Redesigning a nanobody paratope against a GroEL surface, worked edit by edit

The target was GroEL, a bacterial chaperone that helps other proteins fold; the chain modelled here may be only one domain of it. The binder was a nanobody, a single antibody domain that meets its target mainly through three loops, CDR1, CDR2 and CDR3. Both chains are numbered sequentially from their first residue.

Target sequence: MQAARQLRFENLTEIQARTEEIKYYLAEAIKAEKTGKKVEMKKTEEYVIPKELEAKFEEMPQLESSFYKLTPGRQHQYIYHIGQAKRSETRQKRVEKYINQILEGKGMHDK

Starting nanobody sequence: EVQLVESGGGLVQAGGSLRLSCVASGITVDGRIMAWYRQPPGNERDWVATIRKSGTAYADSVKGRFTVSRDNAKNTLYLQMNSLEPEDTATYYCWDFGRDIWGQGTLVTVSS

The predicted pose of the binder on its target:
């Protein structure tokens, strides 16, 4: 009984996060079509924290705590964006770019 | 099919202890990034603790009182809660980061 009501609130939060994720992928797909690039949507595969971000968490435990305080959807958006880079150097630069936003409790597209 | 089932919640007096369990099926908990979140009555869901292959992290409000762990043989994630306070009252949820799957939750009520 109690769990069923809490699951409904969680489901709304999950739906909102999925909606923002879908909007992100649609915007990227439109840009890719204009440039001839292809955007791959995240399938049923698992999210993994890239090793470059894990290394930063070991270096900056406050960053790790701040990351986990973000909504699940925002956590996954960061992970997906960082992990899309094929080169470790690029992934590292993306981690560095977002350190302050994460520490401030912000999502990838917040100002 | 992945399922997470929490248990171990209940009514406990301030200063007491509880251990919550999250039994997983469809995934193996070993090495996975998994977490506990809680939703106090009438409030938003808050992060409590995360376990990674290489370590653990805790919200400031629970550091030193709560411990997340796992038993790979039982495919179960645990949250040991000590020195409970009334503000720890919430529904506690187990979450798998990789699959984005939640359990149904278990209610913890801490009385004065």
């Amino acid at each position: 009984m109690q769990a069923a009501r809490q699951l409904r609130f969680e489901n709304l939060t999950e739906i909102q996060a999925r909606t923002e994720e879908i909007k992100y992928y649609l915007a990227e797909a439109i840009k890719a079509e204009k440039t001839g690039k292809k955007v791959e949507m995240k399938k049923t595969e698992e999210y993994v924290i890239p090793k470059e971000l894990e290394a930063k968490f070991e270096e900056m435990p406050q960053l790790e705590s701040s990351f986990y305080k973000l909504t699940p959807g925002r956590q996954h958006q960061y992970i997906y964006h960082i992990g899309q880079a094929k080169r470790s150097e690029t992934r590292q630069k993306r981690v560095e770019k977002y350190i302050n936003q994460i520490l401030e409790g912000k999502g990838m597209h917040d100002k | 099919e992945v399922q997470l089932v929490e248990s171990g919640g209940g009514l406990v007096q301030a200063g007491g202890s509880l251990r919550l369990s999250c039994v997983a099926s469809g995934i193996t908990v070993d090495g996975r990034i998994m977490a506990w979140y809680r939703q106090p009555p009438g409030n938003e869901r808050d992060w409590v603790a995360t376990i990674r292959k290489s370590g653990t992290a805790y919200a400031d409000s629970v550091k030193g009182r709560f411990t997340v762990s796992r038993d790979n043989a039982k495919n179960t994630l645990y949250l040991q809660m000590n020195s409970l306070e009334p503000e720890d009252t919430a529904t506690y949820y187990c979450w798998d980061f990789g699959r984005d799957i939640w359990g149904q939750g278990t209610l913890v009520t801490v009385s004065s």

No laboratory binding measurements stand behind what follows: the structures and the outcomes alike were computed.

The site combined helical and loop surfaces of the target. Its loops supplied Glu46, Tyr47 and Ile49, and its helices supplied Glu54, Glu64, Ser65, Tyr68, Lys69, Pro72, Gln75, His76 and Ile79. It therefore offered a binder two kinds of chemistry: a cluster of acidic side chains, and a patch of aromatic and greasy ones. In the starting model, CDR3 of the binder lay over Tyr47, Pro72 and His76, while CDR2 lay over Tyr68 and the glutamates. CDR1 contributed Arg32, in a salt bridge with target Glu46, and Ile33, against target Ile49. Each trial below was compared with the template, meaning the best design so far.

Trial 1. The edit was Phe97→His, in CDR3. It underperformed the template in silico by a wide margin, so Phe97 stayed. Phe97 had rested against target Tyr47, Ile49, His76 and Ile79, and its backbone hydrogen-bonded to His76. His97 kept the backbone bond and the contacts with Ile49 and His76 but lost Tyr47 and Ile79. A likely reason is that histidine is more polar than phenylalanine and suits greasy neighbors less well.

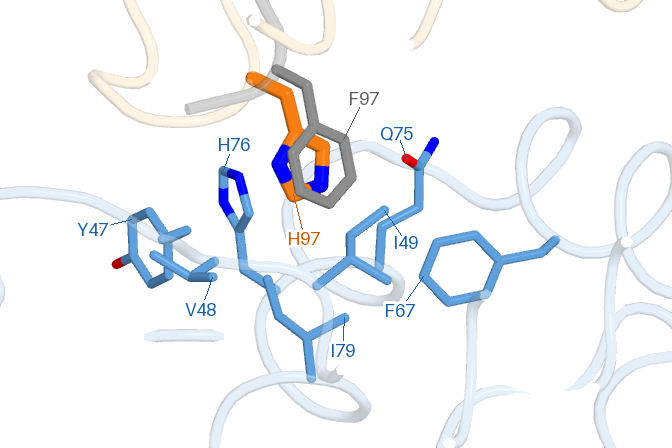
Close-up of Phe97→His, with the old side chain in gray, the new one in orange and target residues including Tyr47, Ile49, His76 and Ile79 in blue. Each close-up shows one of several predicted models, with close polar atoms joined by dashes; only those that persist from model to model count as bonds in the text.

Trial 2. The edit was Trp95→His, also in CDR3. It was predicted to weaken binding, and the template was kept. Trp95 had covered target Pro72 and His76; His95 reached only Pro72. The modelled pose moved, Phe97 picked up a contact with Gln75, and framework residue Tyr37 lost its hydrogen bond to the backbone of Tyr68. Histidine's smaller ring probably could not replace the broad surface of tryptophan.

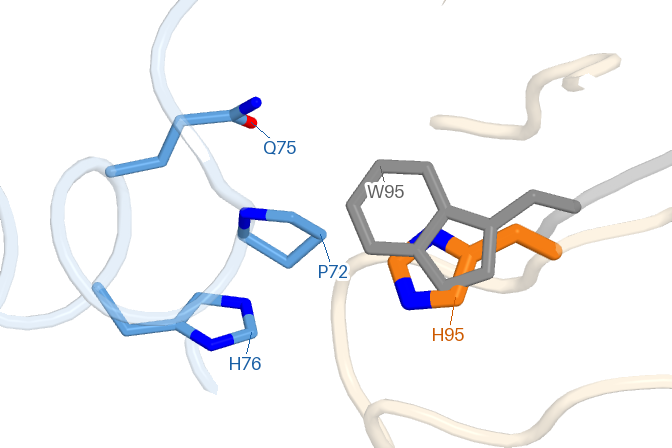
Close-up of Trp95→His, with target residues Pro72, Gln75 and His76.

Trial 3. The edit was Phe97→Leu. It outperformed the template in silico, and Leu97 was carried forward. The backbone hydrogen bond to target His76 survived, as did side-chain contacts with His76 and Ile79, while those with Tyr47 and Ile49 disappeared and the pose shifted. Leucine kept the position greasy, which fits the surroundings, but the contact list is shorter than before and does not explain the gain.

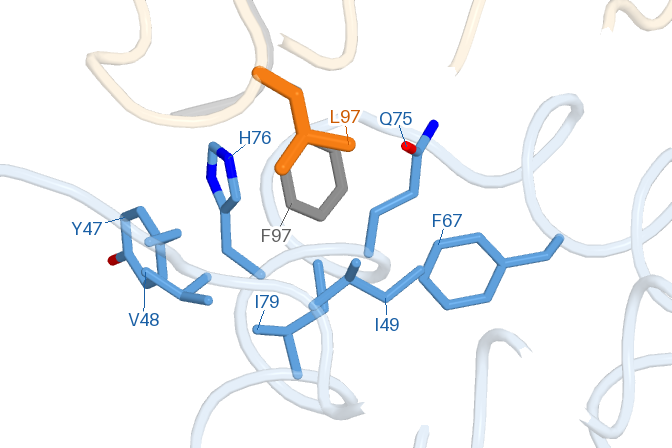
Close-up of Phe97→Leu, with target residues including Tyr47, Ile49, His76 and Ile79.

Trial 4. Two edits were made together: Ser54→His in CDR2 and Asp100→Gln in CDR3. The pair underperformed the template in silico by a wide margin and was dropped. Ser54 had hydrogen-bonded to target Glu58, whereas His54 held no lasting contact. Gln100 still touched His76, as Asp100 had, but in a shifted pose Trp95 and Leu97 both came away from His76. That lost CDR3 packing probably mattered, though this trial could not divide the blame between the edits.

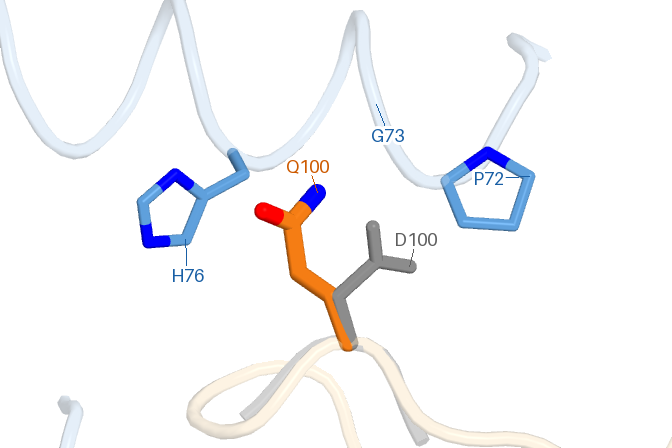
Close-up of Asp100→Gln from the paired edit, with the old binder laid onto the new pose and target residues Pro72, Gly73 and His76.

Trial 5. The edit was Leu97→Asn. It was predicted to weaken binding, and Leu97 remained. Asn97 gained polar contacts, namely hydrogen bonds to the backbone of target Tyr47 and to His76, and the backbone bond to His76 persisted. The packing against His76 and Ile79 was gone. The new hydrogen bonds apparently did not repay the loss of a greasy side chain.

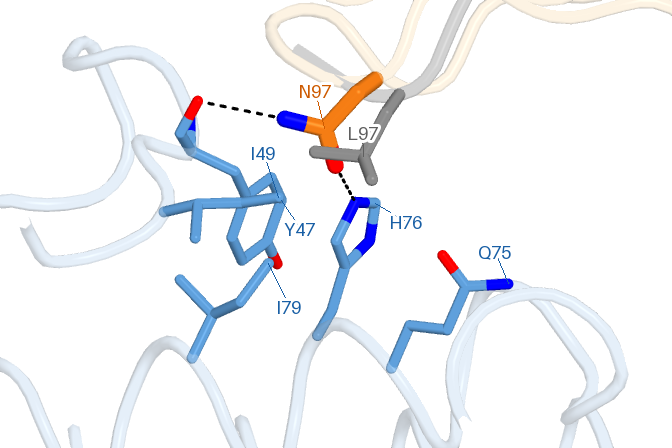
Close-up of Leu97→Asn, with target residues Tyr47, Ile49, Gln75, His76 and Ile79.

Trial 6. The edit was Gly98→Met, in CDR3. In silico it performed about level with the template, which was left unchanged. The backbone-to-backbone hydrogen bond between position 98 and target Tyr47 held, and Met98 added side-chain packing on Tyr47. Elsewhere Arg52 gained a hydrogen bond to Tyr68, and Trp95 a contact with Gln75. These additions brought no predicted benefit, and the contacts do not show why.

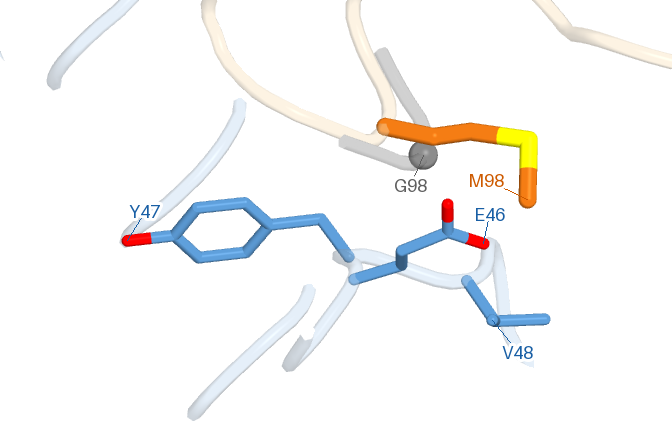
Close-up of Gly98→Met, with target residues Glu46, Tyr47 and Val48.

Trial 7. The edit was Ser54→Trp, in CDR2. It was predicted to weaken binding, so Ser54 was retained. The serine's hydrogen bond to target Glu58 vanished, the pose shifted, and Trp54 found no steady partner of its own. The bulk of tryptophan was probably hard to accommodate here.

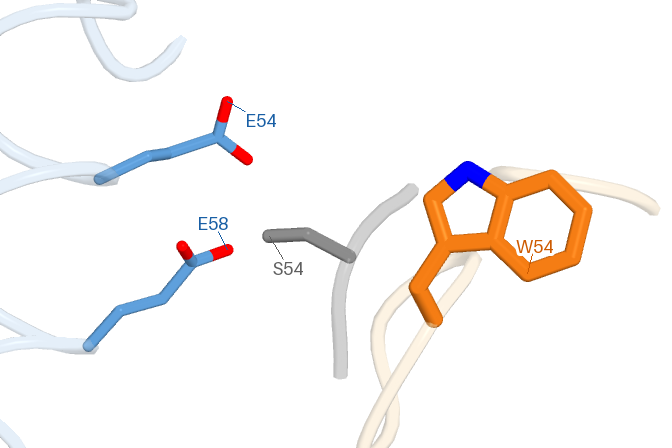
Close-up of Ser54→Trp, with target residues Glu54 and Glu58.

Trial 8. The edit was Asp100→Gln, this time alone. It underperformed the template in silico by a wide margin, and Asp100 stayed. Gln100 touched both Tyr47 and His76 on the target, more than Asp100 had, yet Trp95 and Leu97 again lost their packing on His76, and Leu97 its backbone hydrogen bond there. The longer side chain may have crowded its neighbors. This edit alone was enough for a large predicted loss, so the part played by His54 in Trial 4 remains unknown.

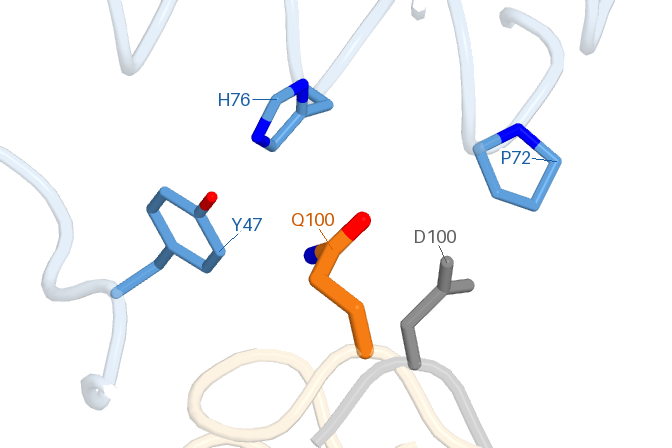
Close-up of Asp100→Gln, with target residues Tyr47, Pro72 and His76.

Trial 9. The edit was Asp100→Thr. It was predicted to weaken binding strongly, and it was not adopted. Thr100 kept the contact with target His76, but the pose shifted and both Trp95 and Leu97 lost their packing there. The cost seems to lie with those neighbors; why so modest a change in size should displace them is not clear from the contacts.

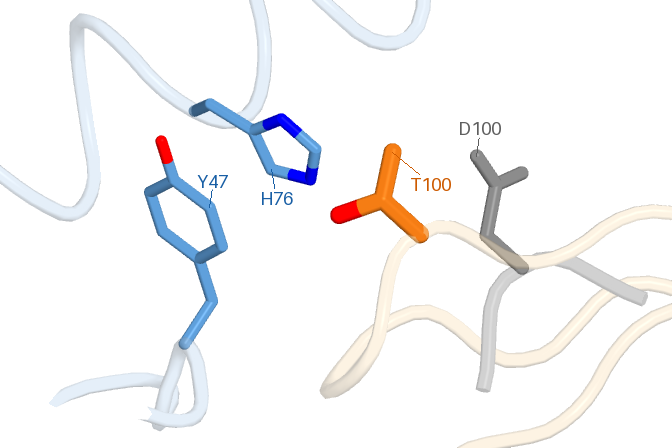
Close-up of Asp100→Thr, with target residues Tyr47 and His76.

Trial 10. Two edits were combined: Gly98→Ala and Asp100→Arg. Together they underperformed the template in silico by a wide margin, and neither was kept. Ala98 touched target Tyr47 but no longer shared the backbone hydrogen bond with it. Arg100 still lay on His76, while Trp95 and Leu97 left that residue and Ser54 lost its bond to Glu58. Loss of the packing on His76 is again the likeliest cause, but the two edits cannot be separated.

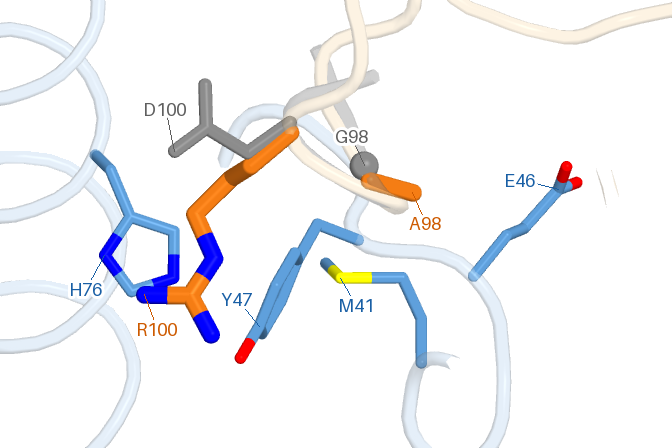
Close-up of Gly98→Ala and Asp100→Arg, with the old binder laid onto the new pose and target residues Met41, Glu46, Tyr47 and His76.

Trial 11. The edit was Asp100→Ser. Its predicted binding was about equal to the template's, and Asp100 was retained. Ser100 made only faint contact with target His76. Trp95 and Leu97 nevertheless held their places there, and Leu97 gained Tyr47 despite a shift in the pose. Since serine is uncharged, the negative charge of Asp100 was probably not essential.

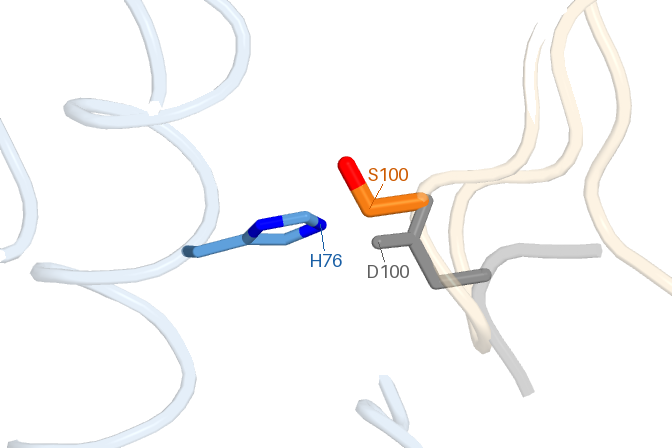
Close-up of Asp100→Ser, with target residue His76.

Trial 12. The edit was Trp95→Leu. It underperformed the template in silico by a wide margin, and Trp95 stayed. Like His95 earlier, Leu95 kept target Pro72 and lost His76. The pose shifted, Leu97 lost Ile79 and Ser54 lost its bond to Glu58, while Arg52 gained a hydrogen bond to Tyr68. Leucine is greasy but smaller than tryptophan and not aromatic, so greasiness alone was apparently insufficient.

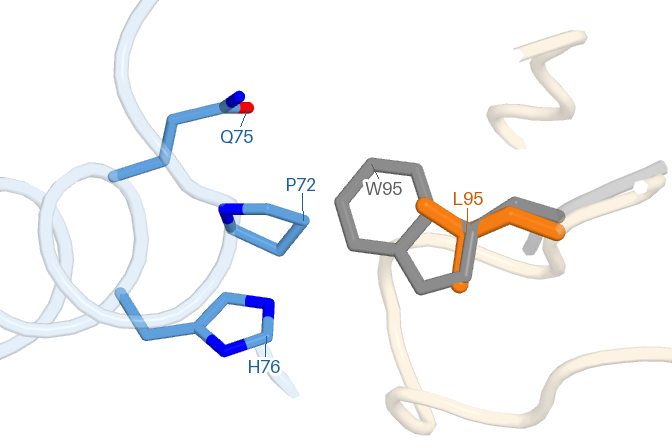
Close-up of Trp95→Leu, with target residues Pro72, Gln75 and His76.

Trial 13. The edit was Arg52→Tyr, in CDR2. It was predicted to weaken binding strongly, and Arg52 was kept. Arg52 had formed salt bridges with target Glu54 and Glu64. For the tyrosine variant the model gave no placement reliable enough to interpret, so its contacts cannot explain the result. The lost positive charge and the added aromatic bulk are both possible causes.

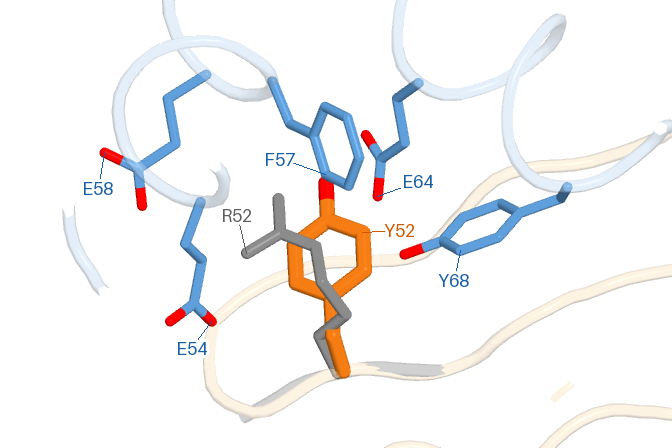
Close-up of Arg52→Tyr, with the variant laid onto the earlier design's pose and target residues Glu54, Phe57, Glu58, Glu64 and Tyr68.

Trial 14. Two CDR3 edits were paired: Arg99→Ser and Asp100→Gln. The pair underperformed the template in silico by a wide margin and was discarded. Arg99 had lain against target Glu46; Ser99 held nothing steadily. Trp95 and Leu97 lost His76, just as they had with Gln100 alone. Gln100 could therefore account for much of the drop, leaving the effect of Ser99 unresolved.

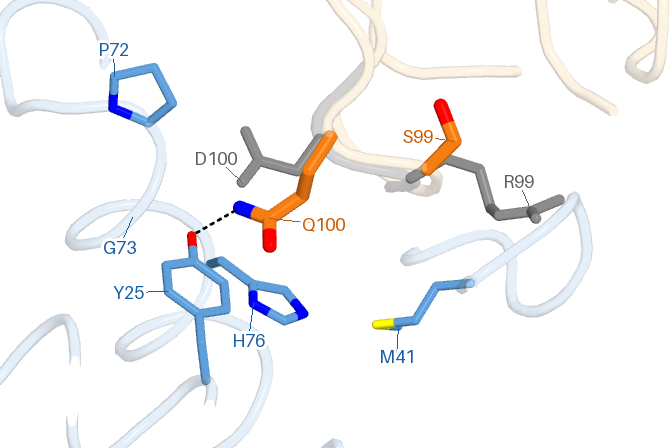
Close-up of Arg99→Ser and Asp100→Gln, with the old binder laid onto the new pose and target residues Tyr25, Met41, Pro72, Gly73 and His76.

Trial 15. The edit was Ser54→Thr. It matched the template in silico, more or less, and Ser54 remained. The hydrogen bond to target Glu58 gave way to a faint touch. Threonine is small and carries a hydroxyl like serine, which may be why it was tolerated; the bond to Glu58 itself seems to have counted for little.

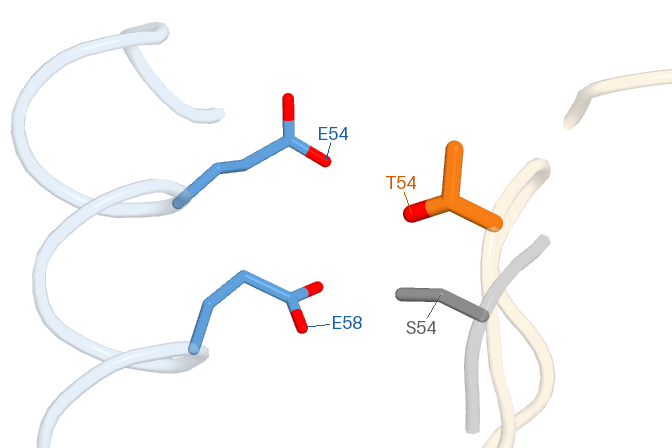
Close-up of Ser54→Thr, with target residues Glu54 and Glu58.

Trial 16. The edit was Ala57→Phe, at the end of CDR2. It was predicted to strengthen binding, and Phe57 joined Leu97 in the template. Ala57 had touched target Glu64 and Tyr68; Phe57 covered both and added Ser65. In the shifted pose Ile33 gained Tyr68 and Tyr37 gained Pro72, while Trp47 lost Ser65, Arg52 lost its salt bridge with Glu54, and Ser54 lost its bond to Glu58. The larger aromatic surface beside Tyr68 plausibly outweighed those losses.

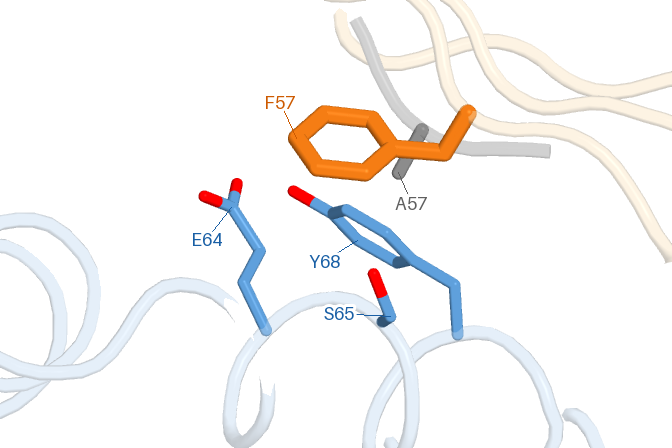
Close-up of Ala57→Phe, with target residues Glu64, Ser65 and Tyr68.

Trial 17. Two edits were made together: Ile33→Pro in CDR1 and Arg52→Ser in CDR2. The pair outperformed the template in silico, and both were carried forward. Pro33 kept target Ile49 but gave up Tyr68. Ser52 exchanged the arginine's salt bridge with Glu64 for a hydrogen bond to it, and also packed on Tyr68. Nearby, Lys53 gained a salt bridge with Glu54, and Ser54 a hydrogen bond to Glu64. These new polar links may have offset the lost arginine, but the gain belongs to the pair, not to either edit.

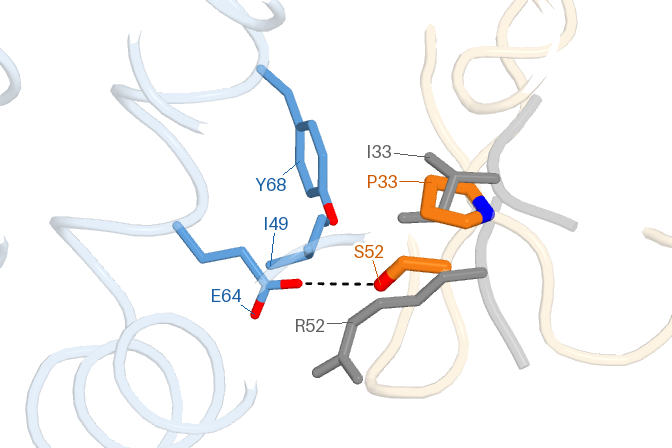
Close-up of Ile33→Pro and Arg52→Ser, with target residues Ile49, Glu64 and Tyr68.

Trial 18. Two CDR2 edits were paired: Thr50→Asp and Phe57→Leu. They underperformed the template in silico by a wide margin, and neither was adopted. Thr50 had packed on target Tyr68, and Phe57 on Glu64, Ser65 and Tyr68. The variant had no trustworthy modelled pose, so its contacts offer no explanation. An added negative charge near the target's glutamates is a plausible handicap, but the two edits were not tested apart.

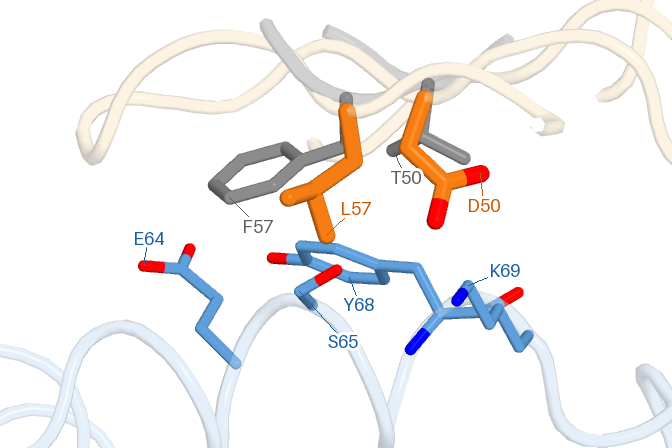
Close-up of Thr50→Asp and Phe57→Leu, with the variant laid onto the earlier design's pose and target residues Glu64, Ser65, Tyr68 and Lys69.

The best design overall was therefore the template left by Trial 17, carrying Ile33→Pro, Arg52→Ser, Ala57→Phe and Phe97→Leu. It outperformed the starting nanobody in silico by a wide margin, and its interface was modelled with confidence.

Final nanobody sequence: EVQLVESGGGLVQAGGSLRLSCVASGITVDGRPMAWYRQPPGNERDWVATISKSGTFYADSVKGRFTVSRDNAKNTLYLQMNSLEPEDTATYYCWDLGRDIWGQGTLVTVSS

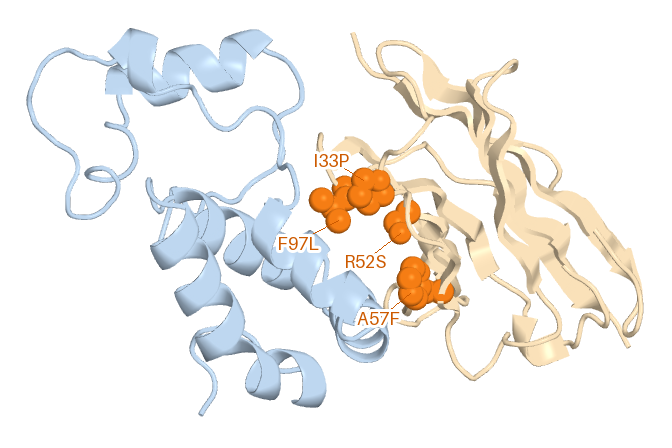
The whole final complex, with the target in pale blue, the binder in pale orange and the side chains that differ from the start shown as orange spheres.

What this target wants from a binder, as far as the predictions go, is a greasy and aromatic CDR3 centered on target His76, supported by a CDR2 that covers Tyr68 and answers the glutamates. At position 95 they favor tryptophan, which spans Pro72 and His76; histidine was worse and leucine much worse. At position 97 they favor leucine over phenylalanine, and they disfavor the polar histidine and asparagine, even when new hydrogen bonds form.

Position 100 is best treated as a support for those two residues. Aspartate and serine were predicted to serve about equally well, whereas glutamine and threonine cost the neighboring contacts with His76. Arginine failed too, though only alongside Ala98. At position 98, glycine and methionine ranked level, and both kept the backbone bond to Tyr47.

In CDR2, the predictions favor phenylalanine over alanine at position 57, against Tyr68, Ser65 and Glu64. Leucine there was seen only together with Asp50, so its own effect is unknown. Position 54 is better kept small: serine and threonine were equivalent, and tryptophan was worse. At position 52, serine did well in company with Pro33, while tyrosine did badly in an earlier template, so a positive charge at that position does not appear indispensable.

The target's glutamates still reward complementary partners in the final model: Arg32 pairs with Glu46, Lys53 with Glu54, and Ser52 and Ser54 hydrogen-bond to Glu64. Arg32 and Lys53 were never edited, so their importance is inferred from contacts alone. What the predictions advise against most clearly is shrinking Trp95, placing a polar side chain at position 97, and making any change at position 100 that pulls its neighbors away from His76.